Side-chain replacements in a nanobody against a Sphingobacterium DUF6265 protein

The target is a DUF6265 domain-containing protein from Sphingobacterium. Its site consists of beta strands and neighbouring loops, with a mixture of hydrophobic, polar and charged side chains.

Target sequence: MKSALLCIMWLASIASYGQSKLPLFLVGTWKINSTEHYEHWDQLNESTMKGFSYQMKHGQIIVSEYLELTQDKKGITFIASVLNQNKGKDIPFNFVEKKEGYTFENPNHDYPKQIVYTNISKNEVQVTVSDMKQKTSTYRIYKQHLNP

The binder is a nanobody (VHH), which starts as: QVQLVESGGGLVQPGGSLRLSCAASGFTLSDYYMNWVRQPPGKGLEWVSDILPDGSSTTYADSVEGRFTIIRDNDKKMVYLQMTSLKTEDTAVYYCARGIILPGGRSPRDSLDYEGQGTQVTVSS

Modelled complex:
Amino acid sequence: MKSALLCIMWLASIASYGQSKLPLFLVGTWKINSTEHYEHWDQLNESTMKGFSYQMKHGQIIVSEYLELTQDKKGITFIASVLNQNKGKDIPFNFVEKKEGYTFENPNHDYPKQIVYTNISKNEVQVTVSDMKQKTSTYRIYKQHLNP
Amino acid sequence: QVQLVESGGGLVQPGGSLRLSCAASGFTLSDYYMNWVRQPPGKGLEWVSDILPDGSSTTYADSVEGRFTIIRDNDKKMVYLQMTSLKTEDTAVYYCARGIILPGGRSPRDSLDYEGQGTQVTVSS
């Protein structure tokens, strides 16, 4: 009797990504407070959202910032790049699980160090920016139903 | 509806002092970072100073640092520019302007919102 020596491979199975989902409620065009400043998001694919902030001024679109949300095995990264500041350097913020809202943090950034998107309704999102201490600033963004 | 009204300008001698005021109405001042920007005679706009929505951090152009102080009073809906040691080069129309704090930081200076007529500062002997 010949022993068929098959090594039992130990499958450390597992695979799993956490099922953290991108904040898809942000898809669309949002007016910042009652200003002519806007934030727009598109979903590029299942793991990537891209966006930008802009101002409408004298019939012209003036882009202020490029935005990206990317999900991978490590979690979600929020990337912001304000034009003509910090030489256009991308500023990454890491997702931090909290009970409410979508919280993104970079303690090494000057300001803000924390960004929180809180879904109020289909048409209203609260944005809070802070230095991760007592000092916060809060504004609302309102869904626009017009094409740009 | 949204208004920013600048005042407090005037004629002063070199070395003198002035305090500019900006009265804000029609919006929640504490939601915005605020700026002073000036336009010298025959020149474009020159950024002077800014202050975060809660007043916790201020920045200044190199040409005014140490001489000018930006202040905000969110309860009274006022922004101020305390100017000291004034020079002839400080002669300009001064505007206050509001900016948005974006996820990446202060909005670009070329996207500031201007609503007022400005206030003239003239430094002359």

Numbering runs sequentially along each chain and follows no antibody scheme. Nothing here is measured experimentally: structures and binding effects alike are computational predictions. Each design makes replacements in the parent, the best binder so far, and is compared with it.

1. Would you expect S30G+S111Q to destabilise the binder–target complex? Prediction: No, the complex is likely stabilised. Binder Ser111 only grazes the target, whereas the longer Gln111 lies against target Gln55, Ile62 and Ser64 and hydrogen-bonds to Ser64 and the Val63 backbone. Its own backbone bonds to target His37. Binder position 30 stays peripheral, and binder Asp113 loses its bond to target Gln55. Glutamine's reach plausibly explains the gain, though neither replacement is tested alone. Both carry forward into the new parent.

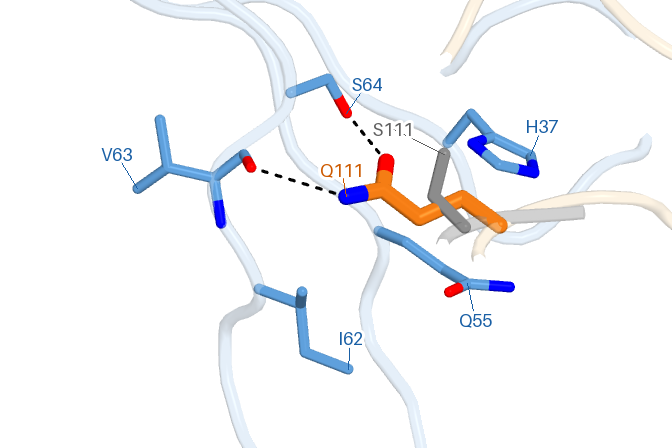
S111Q, with the old side chain in gray, the new one in orange, and target His37, Gln55, Ile62, Val63 and Ser64 in blue. Each close-up shows one of several predicted models, with close polar atoms joined by dashes; a bond that most other predictions lack is treated as absent in the text.

2. Statement: P103R would impair recognition of the target. True? Prediction: True, recognition would be greatly impaired. Binder Pro103, in the long CDR3 loop, rests on hydrophobic target residues Leu67, Phe78 and Ile115. Arginine keeps these contacts and adds salt bridges to target Glu39 and Glu65, but the pose shifts and binder Asp31 and Tyr32 lose hydrogen bonds. Fitting a long side chain in place of a compact ring may cost more than the salt bridges repay. The parent stays.

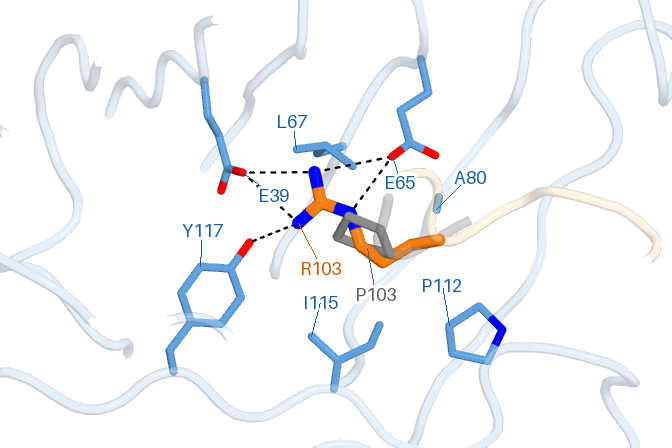
P103R among target Glu39, Glu65, Leu67, Ile115 and Tyr117.

3. What's the binding outcome of D113Q? Prediction: An improvement. Binder Asp113 hydrogen-bonds to target His37, while Gln113 bonds to target Gln55 instead. A longer, neutral amide that both donates and accepts hydrogen bonds may suit this polar patch better. Elsewhere, binder Asp31 trades target Thr138 for Asn33, and binder Tyr32 trades target Asn33 for Thr35, so the benefit need not be wholly local. This design becomes the parent.

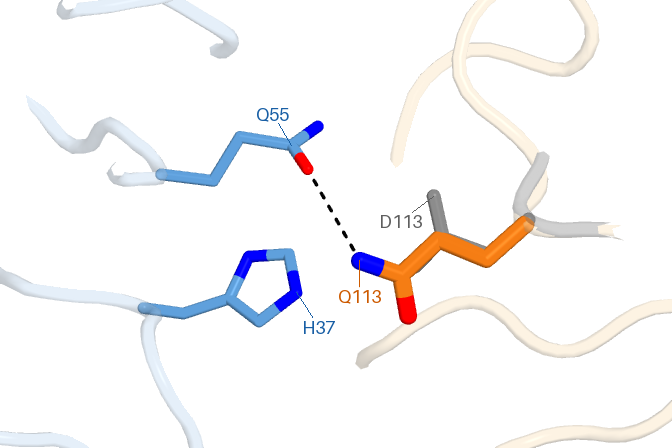
D113Q beside target His37 and Gln55, with the old binder overlaid on the new pose.

4. Does binding survive D110R intact? Prediction: No, it weakens sharply. Binder Asp110 hydrogen-bonds to Asn84 in a target loop. With arginine, the binder cannot be placed reliably, so there are no new contacts to read. Exchanging a short, negative acceptor for a long, positive donor probably disrupts that bond or the shape of the binder's loop. Asp110 is kept.

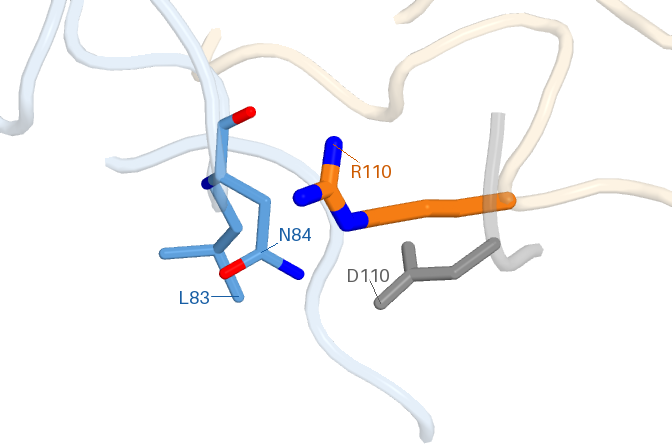
D110R overlaid on the parent's pose, near target Leu83 and Asn84.

5. Can you tell me whether S56H+P103E damages the interface? Prediction: Yes, binding likely suffers badly. In the parent, Ser56 bonds to the backbone of target Thr136, and Pro103 sits against target Phe78 and Ile115. The variant has no dependable bound arrangement. Glutamate would bring negative charge near target Glu39 and Glu65, a plausible penalty, but its effect cannot be separated from the histidine's. Neither is adopted.

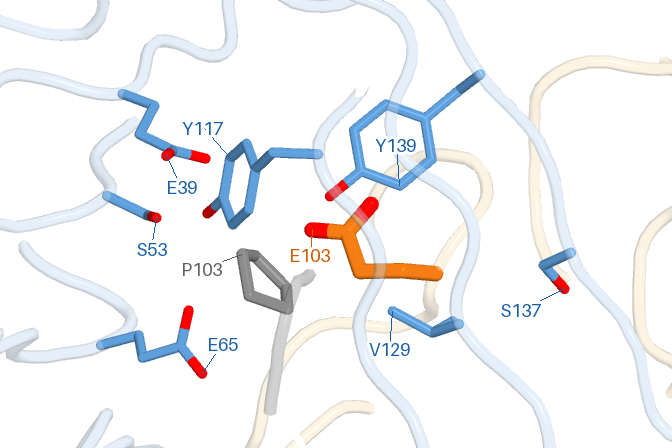
P103E overlaid on the parent's pose, with target Glu39, Glu65, Tyr117, Val129 and Tyr139.

6. Would you expect P103R to destabilise the complex now that the parent carries Gln113? Prediction: Yes, the complex is likely much less stable. Binder Pro103 contacts target Phe78 and Ile115 in this parent, and the arginine variant yields no trustworthy pose. A large loss on both backgrounds suggests that the difficulty lies with the replacement itself. The parent is unchanged.

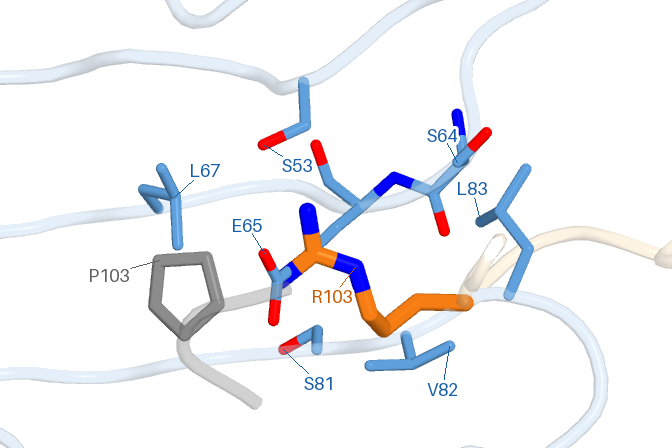
P103R overlaid on the parent's pose, near target Ser64, Glu65, Leu67 and Val82.

7. Statement: D54S would impair recognition of the target. True? Prediction: True, recognition would be impaired. Binder residue 54, in the CDR2 loop, only brushes target Thr136, whether it is aspartate or serine. The replacement removes a negative charge, but the contacts do not explain the loss. Asp54 stays.

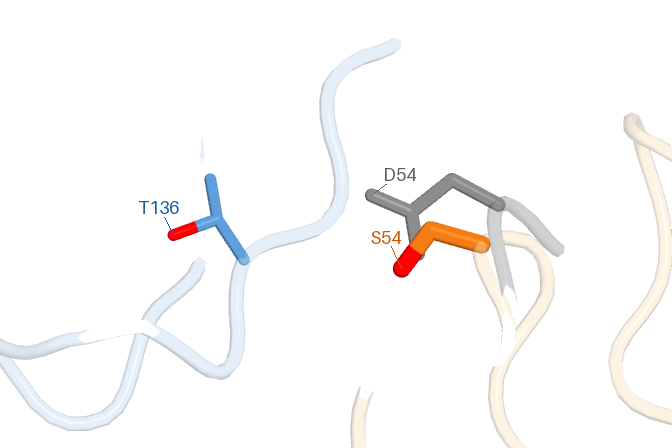
D54S next to target Thr136.

8. What's the binding outcome of S56G? Prediction: No meaningful shift. Binder Ser56 hydrogen-bonds to the backbone of target Thr136, while glycine makes no lasting contact with the target. The bond seems to be worth little, perhaps because water can satisfy the same groups about as well. The parent keeps its serine.

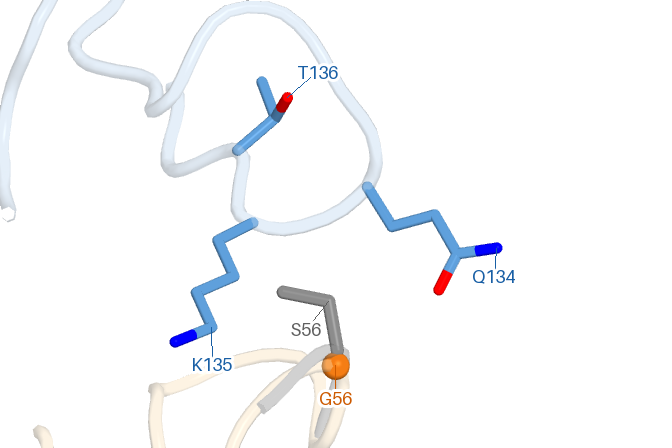
S56G beside target Gln134, Lys135 and Thr136.

9. Does binding survive G104S+G105S intact? Prediction: No, it weakens severely. Binder Gly104 bonds through its backbone to target Glu65, and binder Gly105 skims target Glu65, Val82, Tyr111 and Pro112. With the serines, no convincing complex emerges. Glycine fits tight spaces and allows backbone angles that other residues resist, so at least one of these positions probably needs that freedom. Both glycines remain.

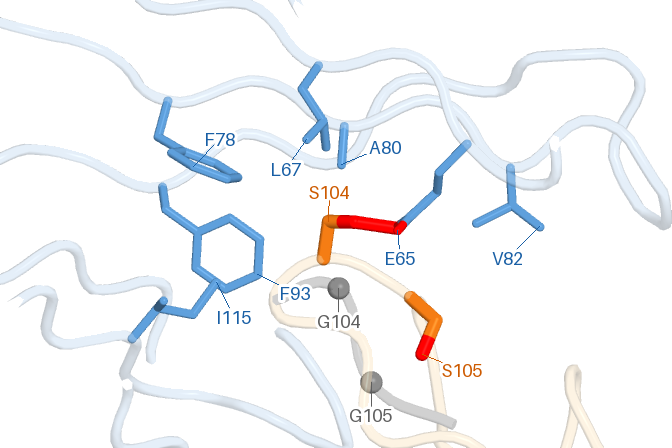
G104S+G105S with target Glu65, Leu67, Phe78, Ala80 and Val82.

10. Would you be able to tell me whether Y32K+R106G damages the interface? Prediction: Yes, binding likely suffers greatly. Binder Tyr32 leans on target Thr35, and the backbone of binder Arg106 bonds to target Gln85. The variant's position on the target is too uncertain to interpret. Lysine removes an aromatic packing surface and glycine may loosen the loop, so either or both could be responsible. The parent stands.

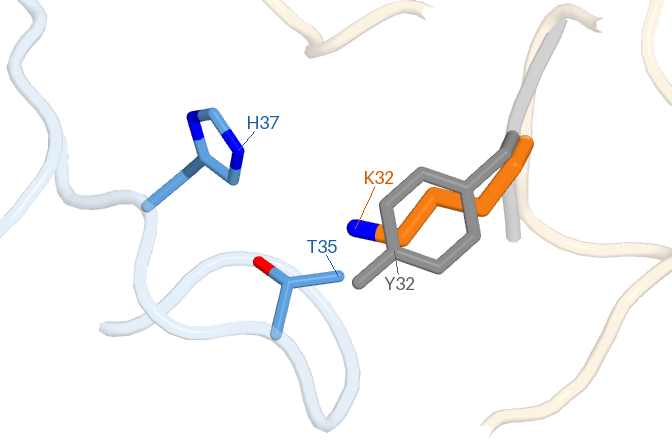
Y32K overlaid on the parent's pose, beside target Thr35 and His37.

11. Would you expect I100F+R106D to destabilise the complex? Prediction: Yes, it is likely destabilised by a wide margin. Binder Phe100 keeps isoleucine's contact with target His37 and adds target Ile32. Binder Asp106, however, loses arginine's backbone bond to target Gln85 and scarcely reaches target Lys89. The pose shifts, forming a salt bridge from binder Asp50 to target Lys135 but taking binder Pro108 off target Ser64 and Val82. Added bulk, reversed charge or both may unseat the loop, and neither replacement is kept.

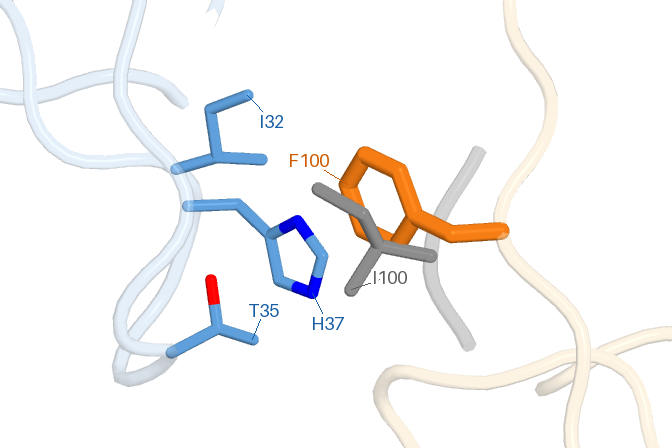
I100F with target Ile32, Thr35 and His37.

12. Statement: S107T would impair recognition of the target. True? Prediction: True, recognition would decline. Binder Ser107 lightly contacts target Val82 and Gln85. Threonine makes similarly faint contact with target His37 and Gln85, while binder Ile100 gains packing against target Ile32. These contacts offer no clear cause, although threonine's branching next to the backbone might strain the loop. Serine is retained.

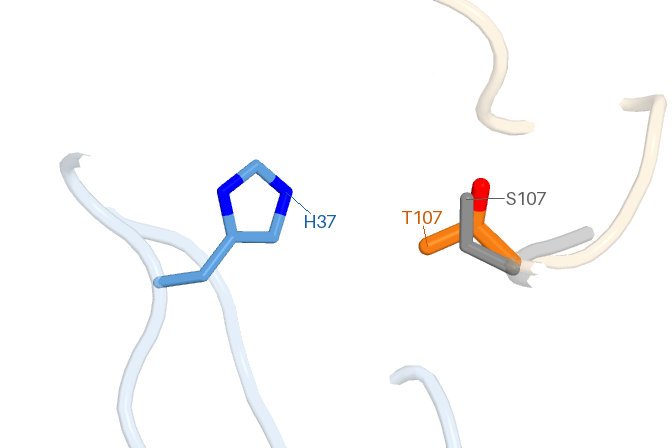
S107T near target His37.

13. What, then, is the binding outcome of S107F? Prediction: A large reduction. Where serine hardly meets the target, binder Phe107 presses against target His37 and bonds through its backbone to target Gln85. Binder Leu102 gains contact with target Val82, but binder Pro108 loses target Leu83. Taken with the threonine result, this suggests that the loop sits best with a small residue at 107. The parent again keeps serine.

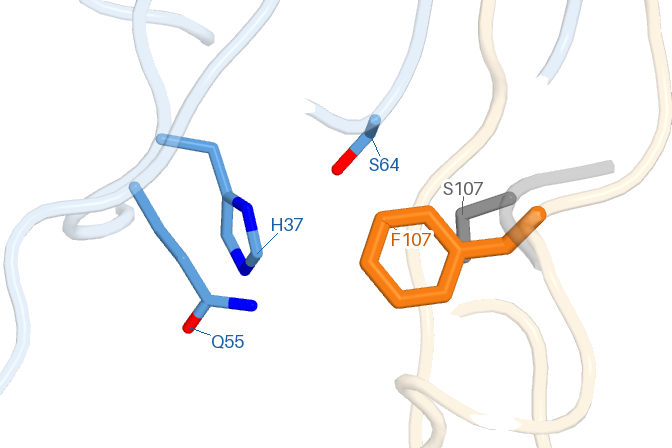
S107F with target His37, Gln55 and Ser64.

14. Does binding survive P103M intact? Prediction: No, it weakens drastically. Binder Met103 preserves proline's packing with target Phe78 and Ile115, extends it to Glu65 and Val129, and bonds through its backbone to target Glu65 and His109. Yet binder Ile101, Arg106 and Pro108 lose contacts with target Ser137, Gln85 and Ser64, respectively. Methionine is uncharged, so charge alone cannot explain this position's sensitivity. Proline's ring probably holds the loop in shape, and it stays.

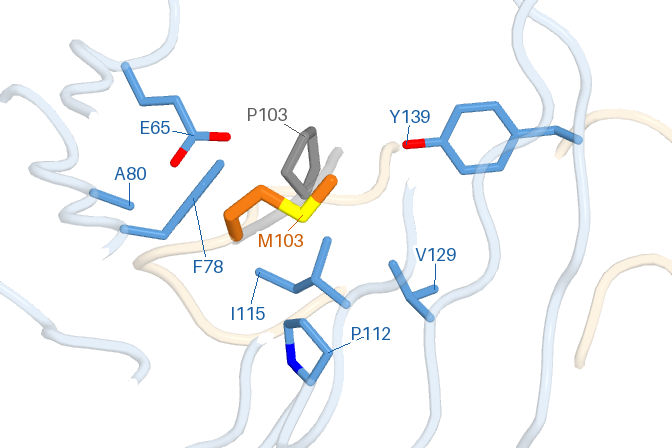
P103M among target Glu65, Phe78, Ile115 and Val129.

15. Can you tell me whether G104L+P108L damages the interface? Prediction: Yes, binding likely suffers heavily. In the parent, the Gly104 backbone bonds to target Glu65, and Pro108 nestles against target Ser64, Val82 and Leu83. The leucine variant settles into no credible pose. The replacements add bulk and alter the backbone's preferences, so either could distort the loop. Both are discarded.

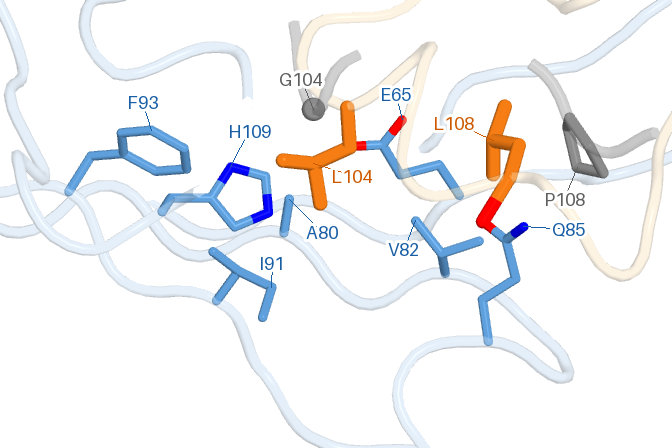
G104L+P108L with target Glu65, Ala80, Val82, Gln85 and Phe93.

16. Would you expect I100F+P103K to destabilise the complex? Prediction: Yes, it is likely strongly destabilised. Binder Phe100 rests on target His37 as isoleucine does. Binder Lys103 retains proline's contacts with target Phe78 and Ile115, adding a salt bridge to target Glu39 and hydrogen bonds to target Glu65 and Tyr139. Meanwhile, binder Ile101 and Pro108 lose packing with target Ser137 and Leu83, respectively. Earlier designs cast suspicion on removing proline, but this pair cannot settle the matter. The parent stays.

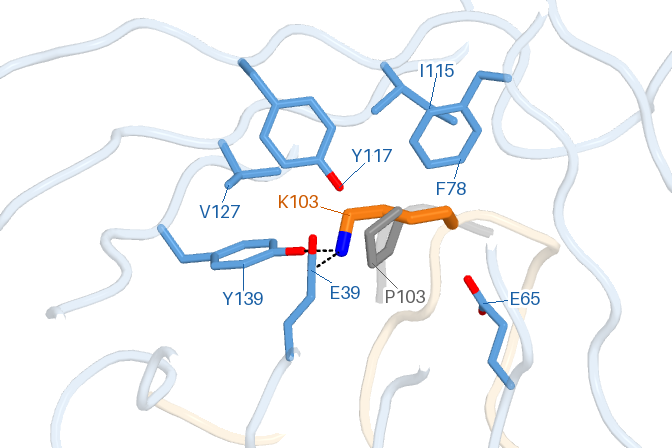
P103K, in the paired design, among target Glu39, Glu65, Phe78, Ile115 and Tyr139.

17. Statement: P103K alone would impair recognition of the target. True? Prediction: True, recognition would be severely impaired. Lysine again forms the salt bridge and hydrogen bonds, and adds target Tyr117 to proline's packing partners. Binder Ser57 and Ile101 lose contact with target Lys135 and Ser137, respectively. This replacement is thus enough for a large predicted loss without I100F, plausibly because new polar contacts cannot make up for proline's compact, rigid shape. It is not kept.

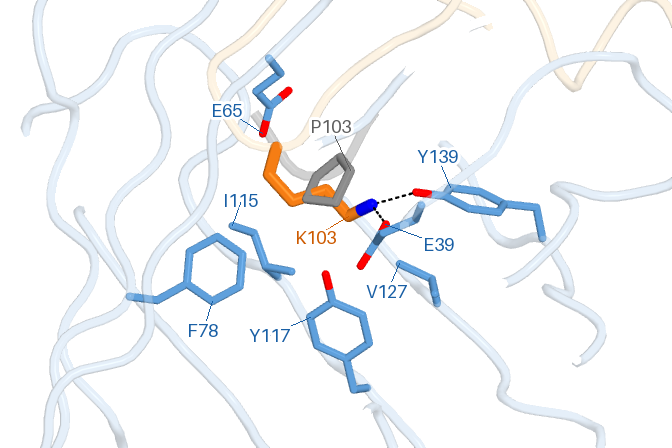
P103K among target Glu39, Glu65, Phe78, Ile115, Tyr117 and Tyr139.

The best binder overall is design 3, which carries S30G+S111Q+D113Q. It is predicted to bind far better than the starting nanobody, and its interface is modelled with confidence.

Final sequence: QVQLVESGGGLVQPGGSLRLSCAASGFTLGDYYMNWVRQPPGKGLEWVSDILPDGSSTTYADSVEGRFTIIRDNDKKMVYLQMTSLKTEDTAVYYCARGIILPGGRSPRDQLQYEGQGTQVTVSS

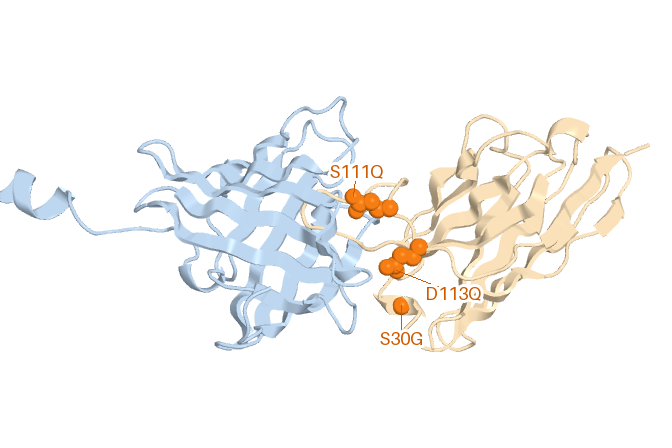
The whole final complex, with the target in pale blue, the binder in pale orange, and side chains that differ from the start as orange spheres.

So what does this target want from a binder? The predictions favor a CDR3 loop that keeps its shape while laying hydrophobic side chains across the strands. Binder Pro103 fits against target Phe78 and Ile115, and binder Pro108 against target Ser64, Val82 and Leu83. Binder Ile100, Ile101 and Leu102 extend the packing over target His37, Ser137, Ser64 and Glu65. A small serine is preferred at binder position 107. Binder Tyr32, Gly104, Gly105, Arg106 and Pro108 also seem best retained, though the evidence for them comes only from paired replacements.

Around that core, the predictions favor polar side chains of suitable reach: binder Asp110 for target Asn84, binder Gln113 for target Gln55, and binder Gln111, introduced together with Gly30, for target Val63 and Ser64. Binder position 54 prefers aspartate to serine for reasons that remain unclear, while 56 tolerates glycine.

The predictions argue against long side chains at binder position 103, whether charged or neutral, added bulk at 107, and arginine at 110. At this site, a new salt bridge or extra packing is not expected to help when it disturbs the fit of the rest of the loop.